Replacements in a minibinder against an HTH cro/C1-type domain-containing protein

The target was an HTH cro/C1-type domain-containing protein from Alphaproteobacteria.

Target sequence: MPNVPVIAHLCSDRFQVAFSAAFGDCVGTYGGDDKITINDLSAATGIKKGTLEAYRDGQFVPRGFVLFQLMEVLPARFTNRLLALIGMGGARKMSPEEIDFHQVAQGAAEYTNAFVAHMADGRIDHVEQIEEIELARKLRDNLEHFLLAHDGPKTGKGDGGKVTNLPKRAGA

Starting binder sequence: SDEEVRELEKEFKQIAKLAKSLLKAIKRGDIADPFSGFSKREKLRVVAALELTIIAFIRYVRSQ

Backbone model:
Amino acid sequence: MPNVPVIAHLCSDRFQVAFSAAFGDCVGTYGGDDKITINDLSAATGIKKGTLEAYRDGQFVPRGFVLFQLMEVLPARFTNRLLALIGMGGARKMSPEEIDFHQVAQGAAEYTNAFVAHMADGRIDHVEQIEEIELARKLRDNLEHFLLAHDGPKTGKGDGGKVTNLPKRAGA
Amino acid sequence: SDEEVRELEKEFKQIAKLAKSLLKAIKRGDIADPFSGFSKREKLRVVAALELTIIAFIRYVRSQ
Repeated sequence: MPNVPVIAHLCSDRFQVAFSAAFGDCVGTYGGDDKITINDLSAATGIKKGTLEAYRDGQFVPRGFVLFQLMEVLPARFTNRLLALIGMGGARKMSPEEIDFHQVAQGAAEYTNAFVAHMADGRIDHVEQIEEIELARKLRDNLEHFLLAHDGPKTGKGDGGKVTNLPKRAGA
Repeated sequence: SDEEVRELEKEFKQIAKLAKSLLKAIKRGDIADPFSGFSKREKLRVVAALELTIIAFIRYVRSQ
């Protein structure tokens, strides 16, 4: 069964090059242009400035937990650039509204209303079918996000959930 | 095309499975949703109605 072509595979050198590029795209001397300074990133993550400078300079890469600390603070393009190494992308931060049942209910209502309206004469034409599919995909995303937030693996309160270094969520 | 129809059916079956999983989670009481004004019964009604419309669409696609 042919299921995977023979292609370049991820190695530590490829990861290090990609990490350094993604980090440098998000971290700058003065901030601005969607960049954060080393000082602000250190304050937000608790990672020592010397370690962050070593990341910027390509000397080594973070290990697991530290990598996730960076992903939490840096813009989504950082995460997506790394995910591209394994053929993935489209990551973004979930908003509070996305983890509220209202989004599930709104998506369900939009899809159902479109289905009922389009089936008024017992047929769904090509344009209407495309709309149904687009609404259904949005709804699928809402269902997945809601289930992930509320029925997936749960962390205890002592997992640091109420104490964070995130600049935008410092009071959470 | 027949391949497009099969992929569409597969996709909608996945959505139906997600809806079913959500129904089960709501029935178990495992859903923590502090920002929602929906009762458990209202949530069940919304998700059950959705599942029915997804199934109806699958039936429509199969009949074409």

All structures and outcomes below were computed with a structure prediction model, and none was tested experimentally.

The first variant made the replacements V5R and A49Q in the starting binder. Neither Val5, in its first helix, nor Ala49, in its second, had a lasting contact with the target. The predicted effect was negative. The new side chains made no lasting contacts either, but the binder's loop lost hydrogen bonds to target Phe101 and His150, so any harm was probably indirect.

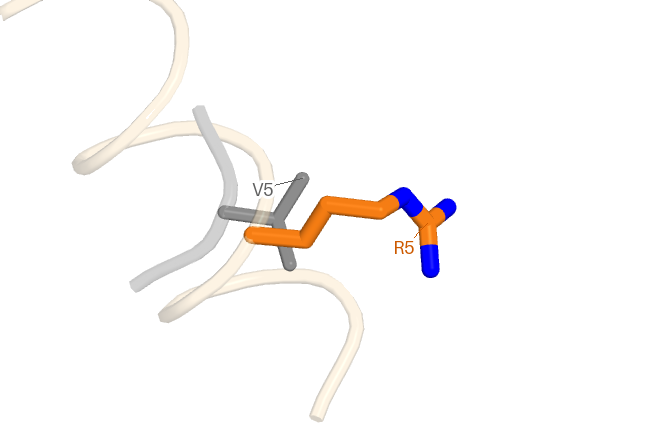
V5R, with no target residue near enough to draw; in the close-ups, old side chains are gray, new ones orange and target residues blue. The close-ups each come from a single predicted structure, whose polar contacts are dashed; the discussion ignores those that don't recur across predictions.

I26V and I31L came next. Binder Ile26, in the first helix, was clear of the target, while loop residue Ile31 lay against target Phe146, His150 and Asp151. This variant was predicted to bind much worse, and the model could not place it reliably. Both replacements were conservative, and the contacts did not explain so large a loss.

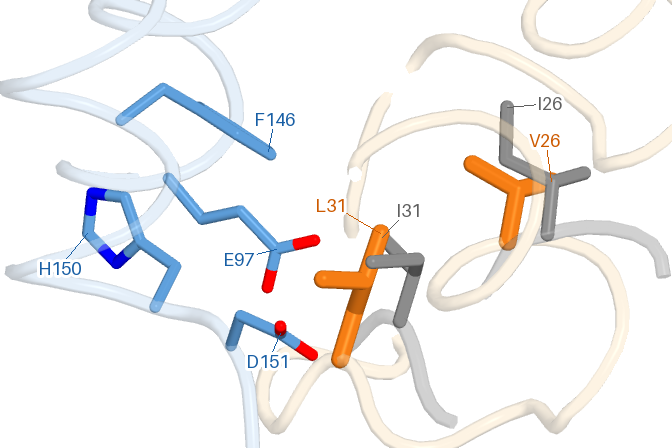
I31L and I26V, with target Glu97, Phe146, His150 and Asp151.

L22I was paired with K43Q. Leu22, in the binder's first helix, met target Phe146 and Leu147, and Lys43, in the second, rested against target Phe101. The predicted effect was strongly negative, with no dependable binding arrangement. Isoleucine branches closer to the backbone than leucine and glutamine is shorter than lysine, so either might have fitted these hydrophobic partners less well.

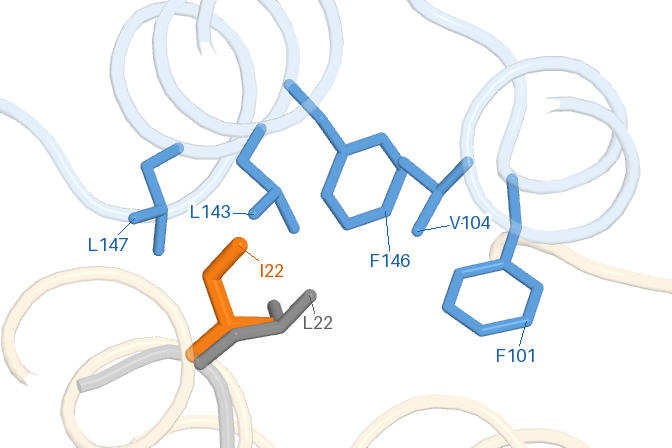
L22I, overlaid on the earlier design's pose, with target Phe101, Val104, Leu143, Phe146 and Leu147.

A25S and S36E changed two small binder residues: Ala25, late in the first helix beside target Asp151, and Ser36, in the loop against target Asp100 and Phe101. Binding was predicted to be much worse, and the binder's position became uncertain. Repulsion between the new glutamate and Asp100 was one possibility, though serine's weaker preference for helices could also have mattered.

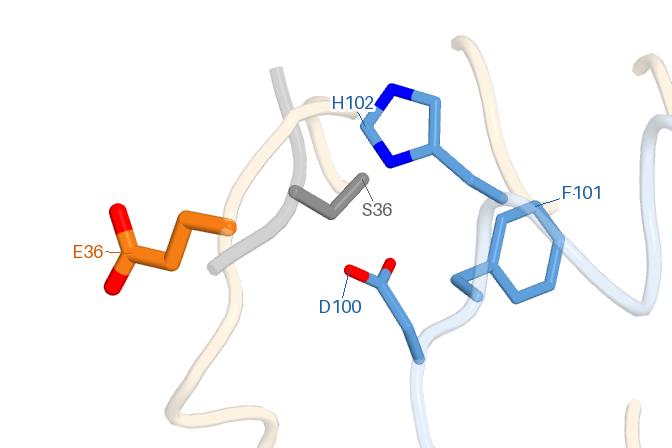
S36E, with target Asp100, Phe101 and His102.

The next variant combined E11Q with V47W. Binder Glu11, in the first helix, formed salt bridges with target Arg137 and Arg140, and Val47, in the second, touched target Phe101. It was predicted to bind far worse and gave no trustworthy complex. Glutamine removed the charge that complemented the arginines, and tryptophan may have been too large beside Phe101.

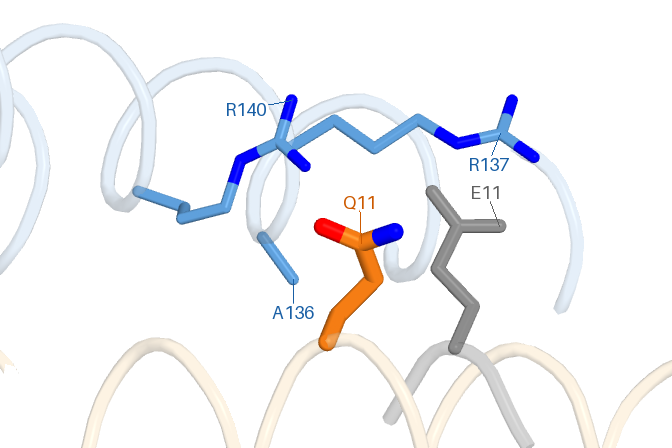
E11Q, with target Ala136, Arg137 and Arg140.

A25K was tried together with A49Q. In the binder, Ala25 bordered target Asp151 and Ala49 had no regular partner. The variant was predicted to bind better and became the running best. Lys25 reached target Leu147 and hydrogen-bonded to the backbone of His150, while an unfavorable approach of binder Asp30 to Asp151 disappeared, as did binder Arg28's salt bridge there. Gln49 made no lasting contact and had also appeared in a weaker variant, so the lysine was the likelier contributor, though it was never tested alone.

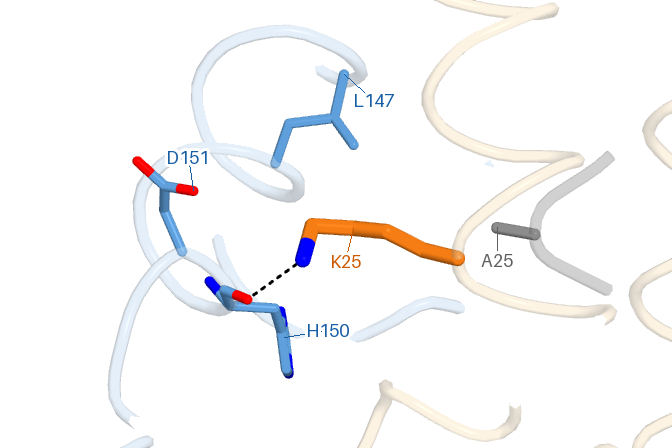
A25K, with target Leu147, His150 and Asp151.

On this new background came E11F and T53D. Binder Glu11 still paired with target Arg137 and Arg140, and Thr53, in the second helix, touched target Tyr111 and Phe115 and hydrogen-bonded to Thr112. The predicted effect was sharply negative, leaving the complex poorly defined. As with E11Q, the charge facing the arginines was gone, and aspartate would also have been costly to bury against aromatic rings.

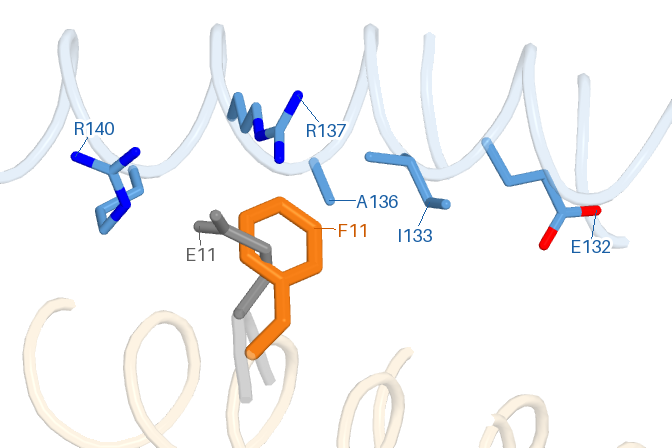
E11F, overlaid on the earlier design's pose, with target Glu132, Ile133, Ala136, Arg137 and Arg140.

L8Q and T53F followed. Leu8, in the binder's first helix, contacted target Gln129, Glu132 and Ile133, while Thr53 sat by target Tyr111, Thr112 and Phe115. The model predicted much worse binding and could not settle on a placement. Glutamine may have covered Ile133 poorly, or a rigid ring at position 53 may have crowded the target's own rings.

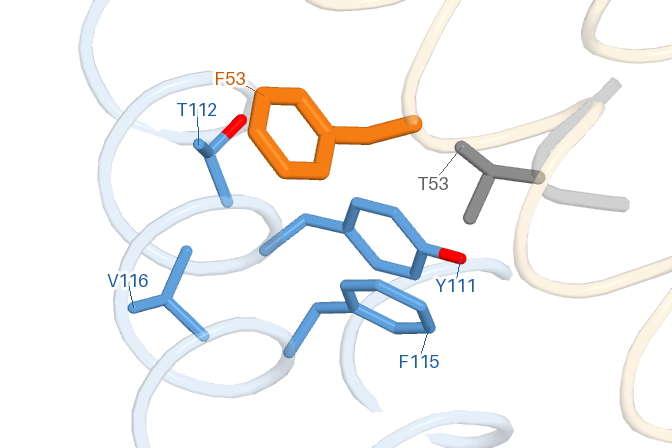
T53F, with target Tyr111, Thr112, Phe115 and Val116.

F38L and K43Y both bordered target Phe101. Binder Phe38, in the loop, also touched target His102 and Ala105, whereas Lys43 touched only Phe101. This pair was predicted to bind worse. Tyr43 kept its contact, but Leu38 no longer reached His102 or Ala105. Thinner coverage of that patch or the loss of lysine's flexibility and charge could have been responsible.

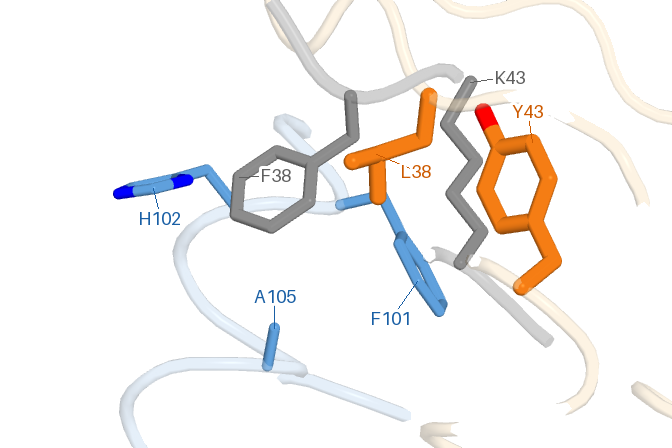
F38L and K43Y, with target Phe101, His102 and Ala105.

K25R was combined with S36H. Binder Lys25 engaged target Leu147 and the His150 backbone, and Ser36 grazed target Asp100 and Phe101. The predicted effect was negative and large. Arg25 formed a salt bridge with Asp151 but gave up the backbone hydrogen bond, His36 only brushed Asp100, and binder Asp33 lost its hydrogen bond to Phe101. Both variants that enlarged Ser36 fared badly, suggesting limited room in the loop, although both also changed position 25.

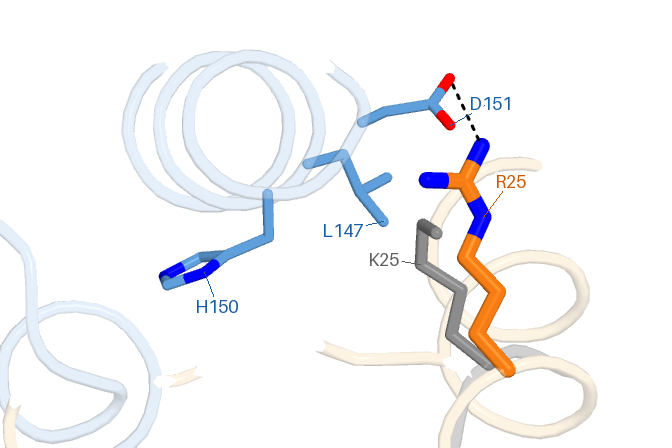
K25R, with target Leu147, His150 and Asp151.

The replacements F35Y and L52A involved binder Phe35, a loop residue in faint contact with target Asp100 and Leu166, and Leu52, a second-helix residue with no regular partner. The predicted effect was positive, and this became the running best. Tyr35 only skimmed Asp100 and Ala52 stayed free of the target. Elsewhere, binder Phe12 gained target Ile133 and Lys25 formed a salt bridge with Asp151. The binder may have seated differently, but the replaced residues' own contacts did not explain the gain.

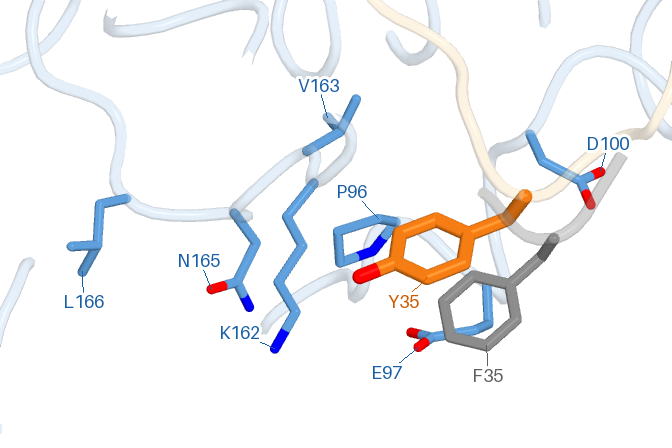
F35Y, with target Pro96, Glu97, Asp100, Lys162, Val163, Asn165 and Leu166.

Next were I31G and F57W. Binder Ile31 touched target Phe146, and Phe57, in the second helix, spanned target Phe115, Ile124, Gln129 and Glu132. Predicted binding was essentially unchanged, so the running best stayed. Gly31 just brushed His150 and Trp57 kept only Phe115. New contacts from binder Glu4 to target His126 and Gln129 may have offset the losses. Evidently a large side chain at position 31 was dispensable here.

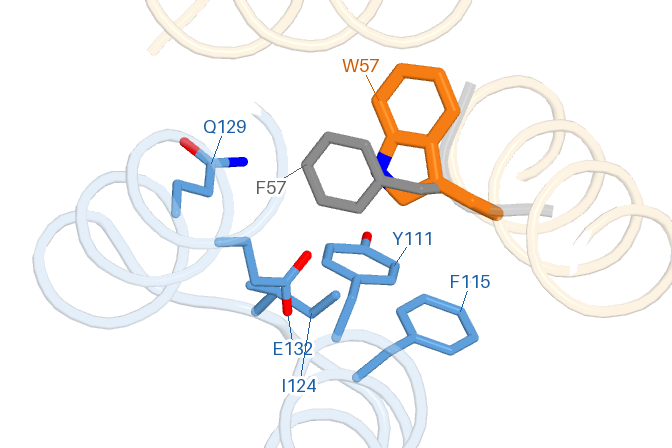
F57W, with target Tyr111, Phe115, Ile124, Gln129 and Glu132.

D30E lengthened a binder loop residue that touched target Lys154, and I54V shortened a second-helix residue against target Tyr111. The predicted effect was neutral, and neither was kept. Glu30 made only glancing contact with His150, while Val54 still reached Tyr111. Each replacement preserved the character of its side chain, which probably explained the tolerance.

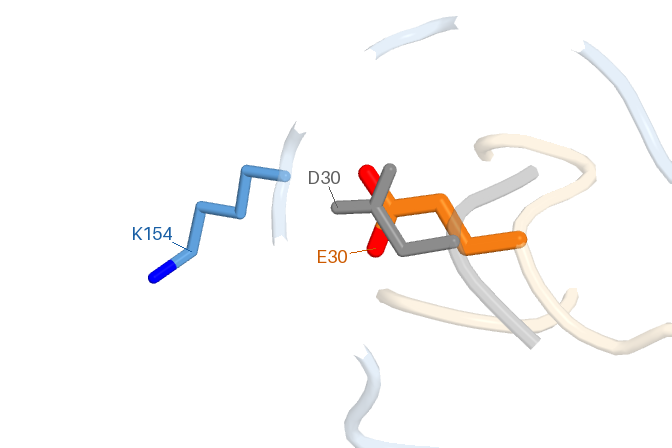
D30E, with target Lys154.

F38L returned, this time with T53L. Binder Phe38 covered target Phe101, His102 and Ala105, and Thr53 met target Tyr111, Thr112 and Phe115. The variant was predicted to bind about as well as the running best, which was retained. Leu38 held Phe101 and His102, and Leu53 held Tyr111 and Thr112. Position 53 thus seemed to need no hydroxyl, accepting an uncharged side chain of moderate size. The result also shifted suspicion toward K43Y in the earlier F38L variant, although the backgrounds differed.

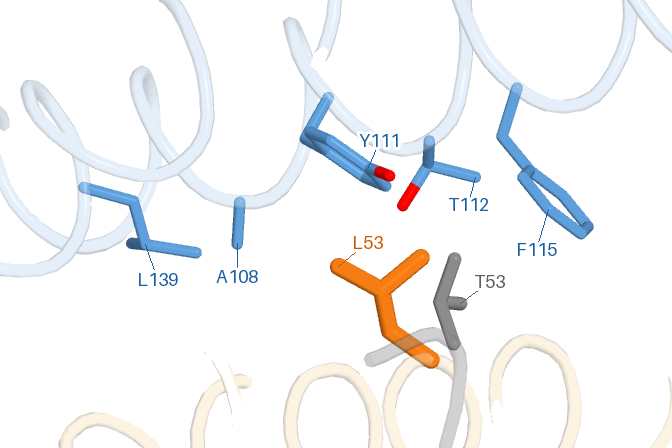
T53L, with target Ala108, Tyr111, Thr112, Phe115 and Leu139.

Y35M and Y60T replaced two binder tyrosines. Tyr35 grazed target Asp100, while Tyr60, late in the second helix, lay against target Met119, Arg123 and Ile124 and hydrogen-bonded to the Ile124 backbone. No real change in binding was predicted, and the variant was set aside. Met35 had no lasting partner and Thr60 kept Met119 and Ile124. Binder Gln64 took over the backbone hydrogen bond, which may have compensated for the smaller side chain.

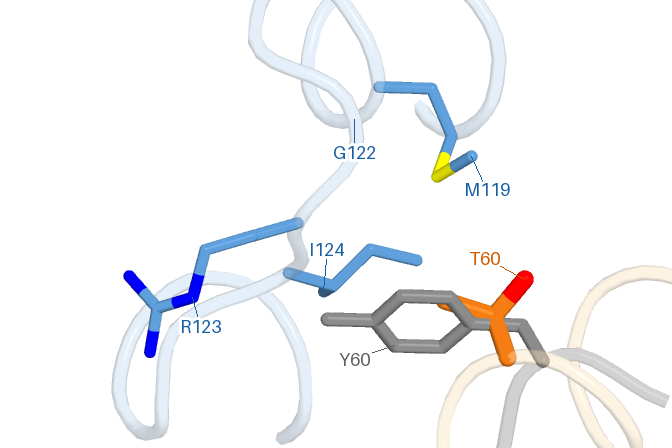
Y60T, with target Met119, Gly122, Arg123 and Ile124.

E9I was tested with V46M. Glu9, in the binder's first helix, did not engage the target, and Val46, in the second, touched target Phe101 and Ala105. Predicted to bind better, this variant became the running best. Ile9 stayed off the interface and Met46 contacted only Ala105, so added contacts were not the explanation. Methionine favors helices more than valine does and may have steadied the second helix, but the two replacements were not separated.

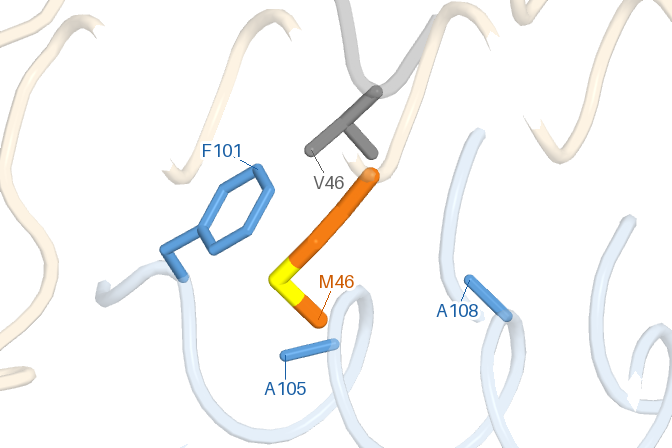
V46M, with target Phe101, Ala105 and Ala108.

K43I and L50W both lay in the binder's second helix, where Lys43 leaned on target Phe101 and Leu50 fitted among target Ala108, Tyr111 and Leu139. The predicted effect was strongly negative. Ile43 still met Phe101, but Trp50 lay against Phe101, Val104 and Ala108, away from Tyr111 and Leu139, and binder Glu11 lost its salt bridge to Arg140. The indole was probably too large for the leucine's site, although every variant that replaced Lys43 also fared worse.

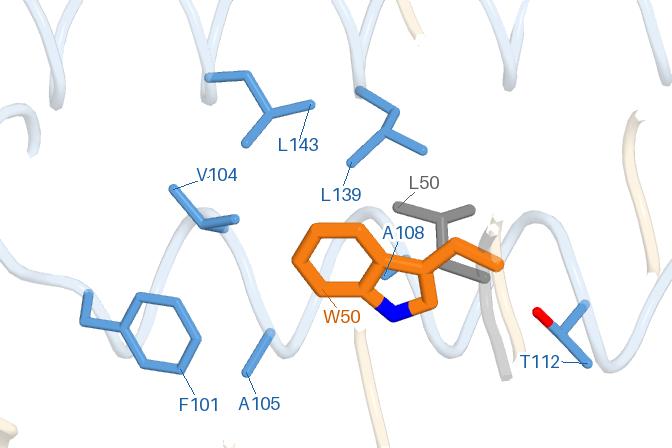
L50W, with target Phe101, Val104, Ala105, Ala108, Thr112, Leu139 and Leu143.

The best design overall was the E9I and V46M variant, which also carried A25K, A49Q, F35Y and L52A. It was predicted to bind far better than the starting binder, with a confidently modelled interface.

Final binder sequence: SDEEVRELIKEFKQIAKLAKSLLKKIKRGDIADPYSGFSKREKLRMVAQLEATIIAFIRYVRSQ

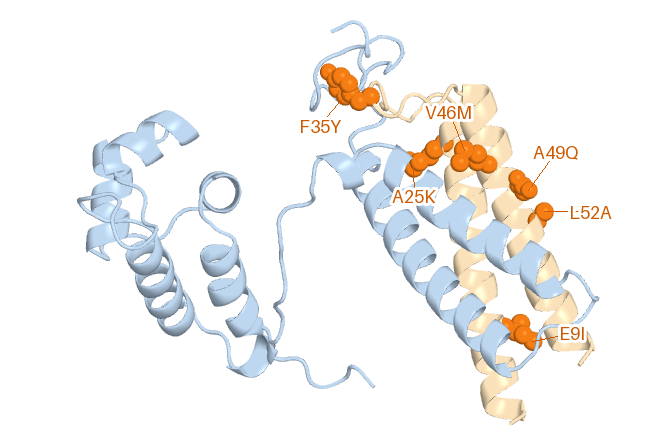
The final complex, with the target pale blue, the binder pale orange and side chains that differ from the start as orange spheres.

The predictions favored a binder that covered the target's hydrophobic helical surface with closely fitting side chains. From the first helix, Leu8, Phe12, Ile15, Leu18 and Leu22 covered target Ile133, Tyr111, Ala136, Leu143, Phe146 and Leu147. From the second, Leu50, Thr53, Ile54 and Phe57 met target Ala108, Leu139, Tyr111 and Phe115, while Lys43 and Val47 joined loop residue Phe38 around target Phe101. At the edges, the favored choices were glutamate at binder position 11, facing target Arg137 and Arg140, lysine at 25 beside target Leu147, and a small serine at 36. Binder positions 30, 31, 35, 38, 54, 57 and 60 tolerated at least one alternative.

Because replacements always came in pairs, the cautions were inferences. The predictions disfavored variants that removed the charge at binder position 11, put tryptophan at 47 or 50, put aspartate or phenylalanine at 53, enlarged Ser36, or replaced Leu8, Leu22 or Lys43. They favored keeping the hydrophobic core and its neighboring salt bridges while making changes around the rim.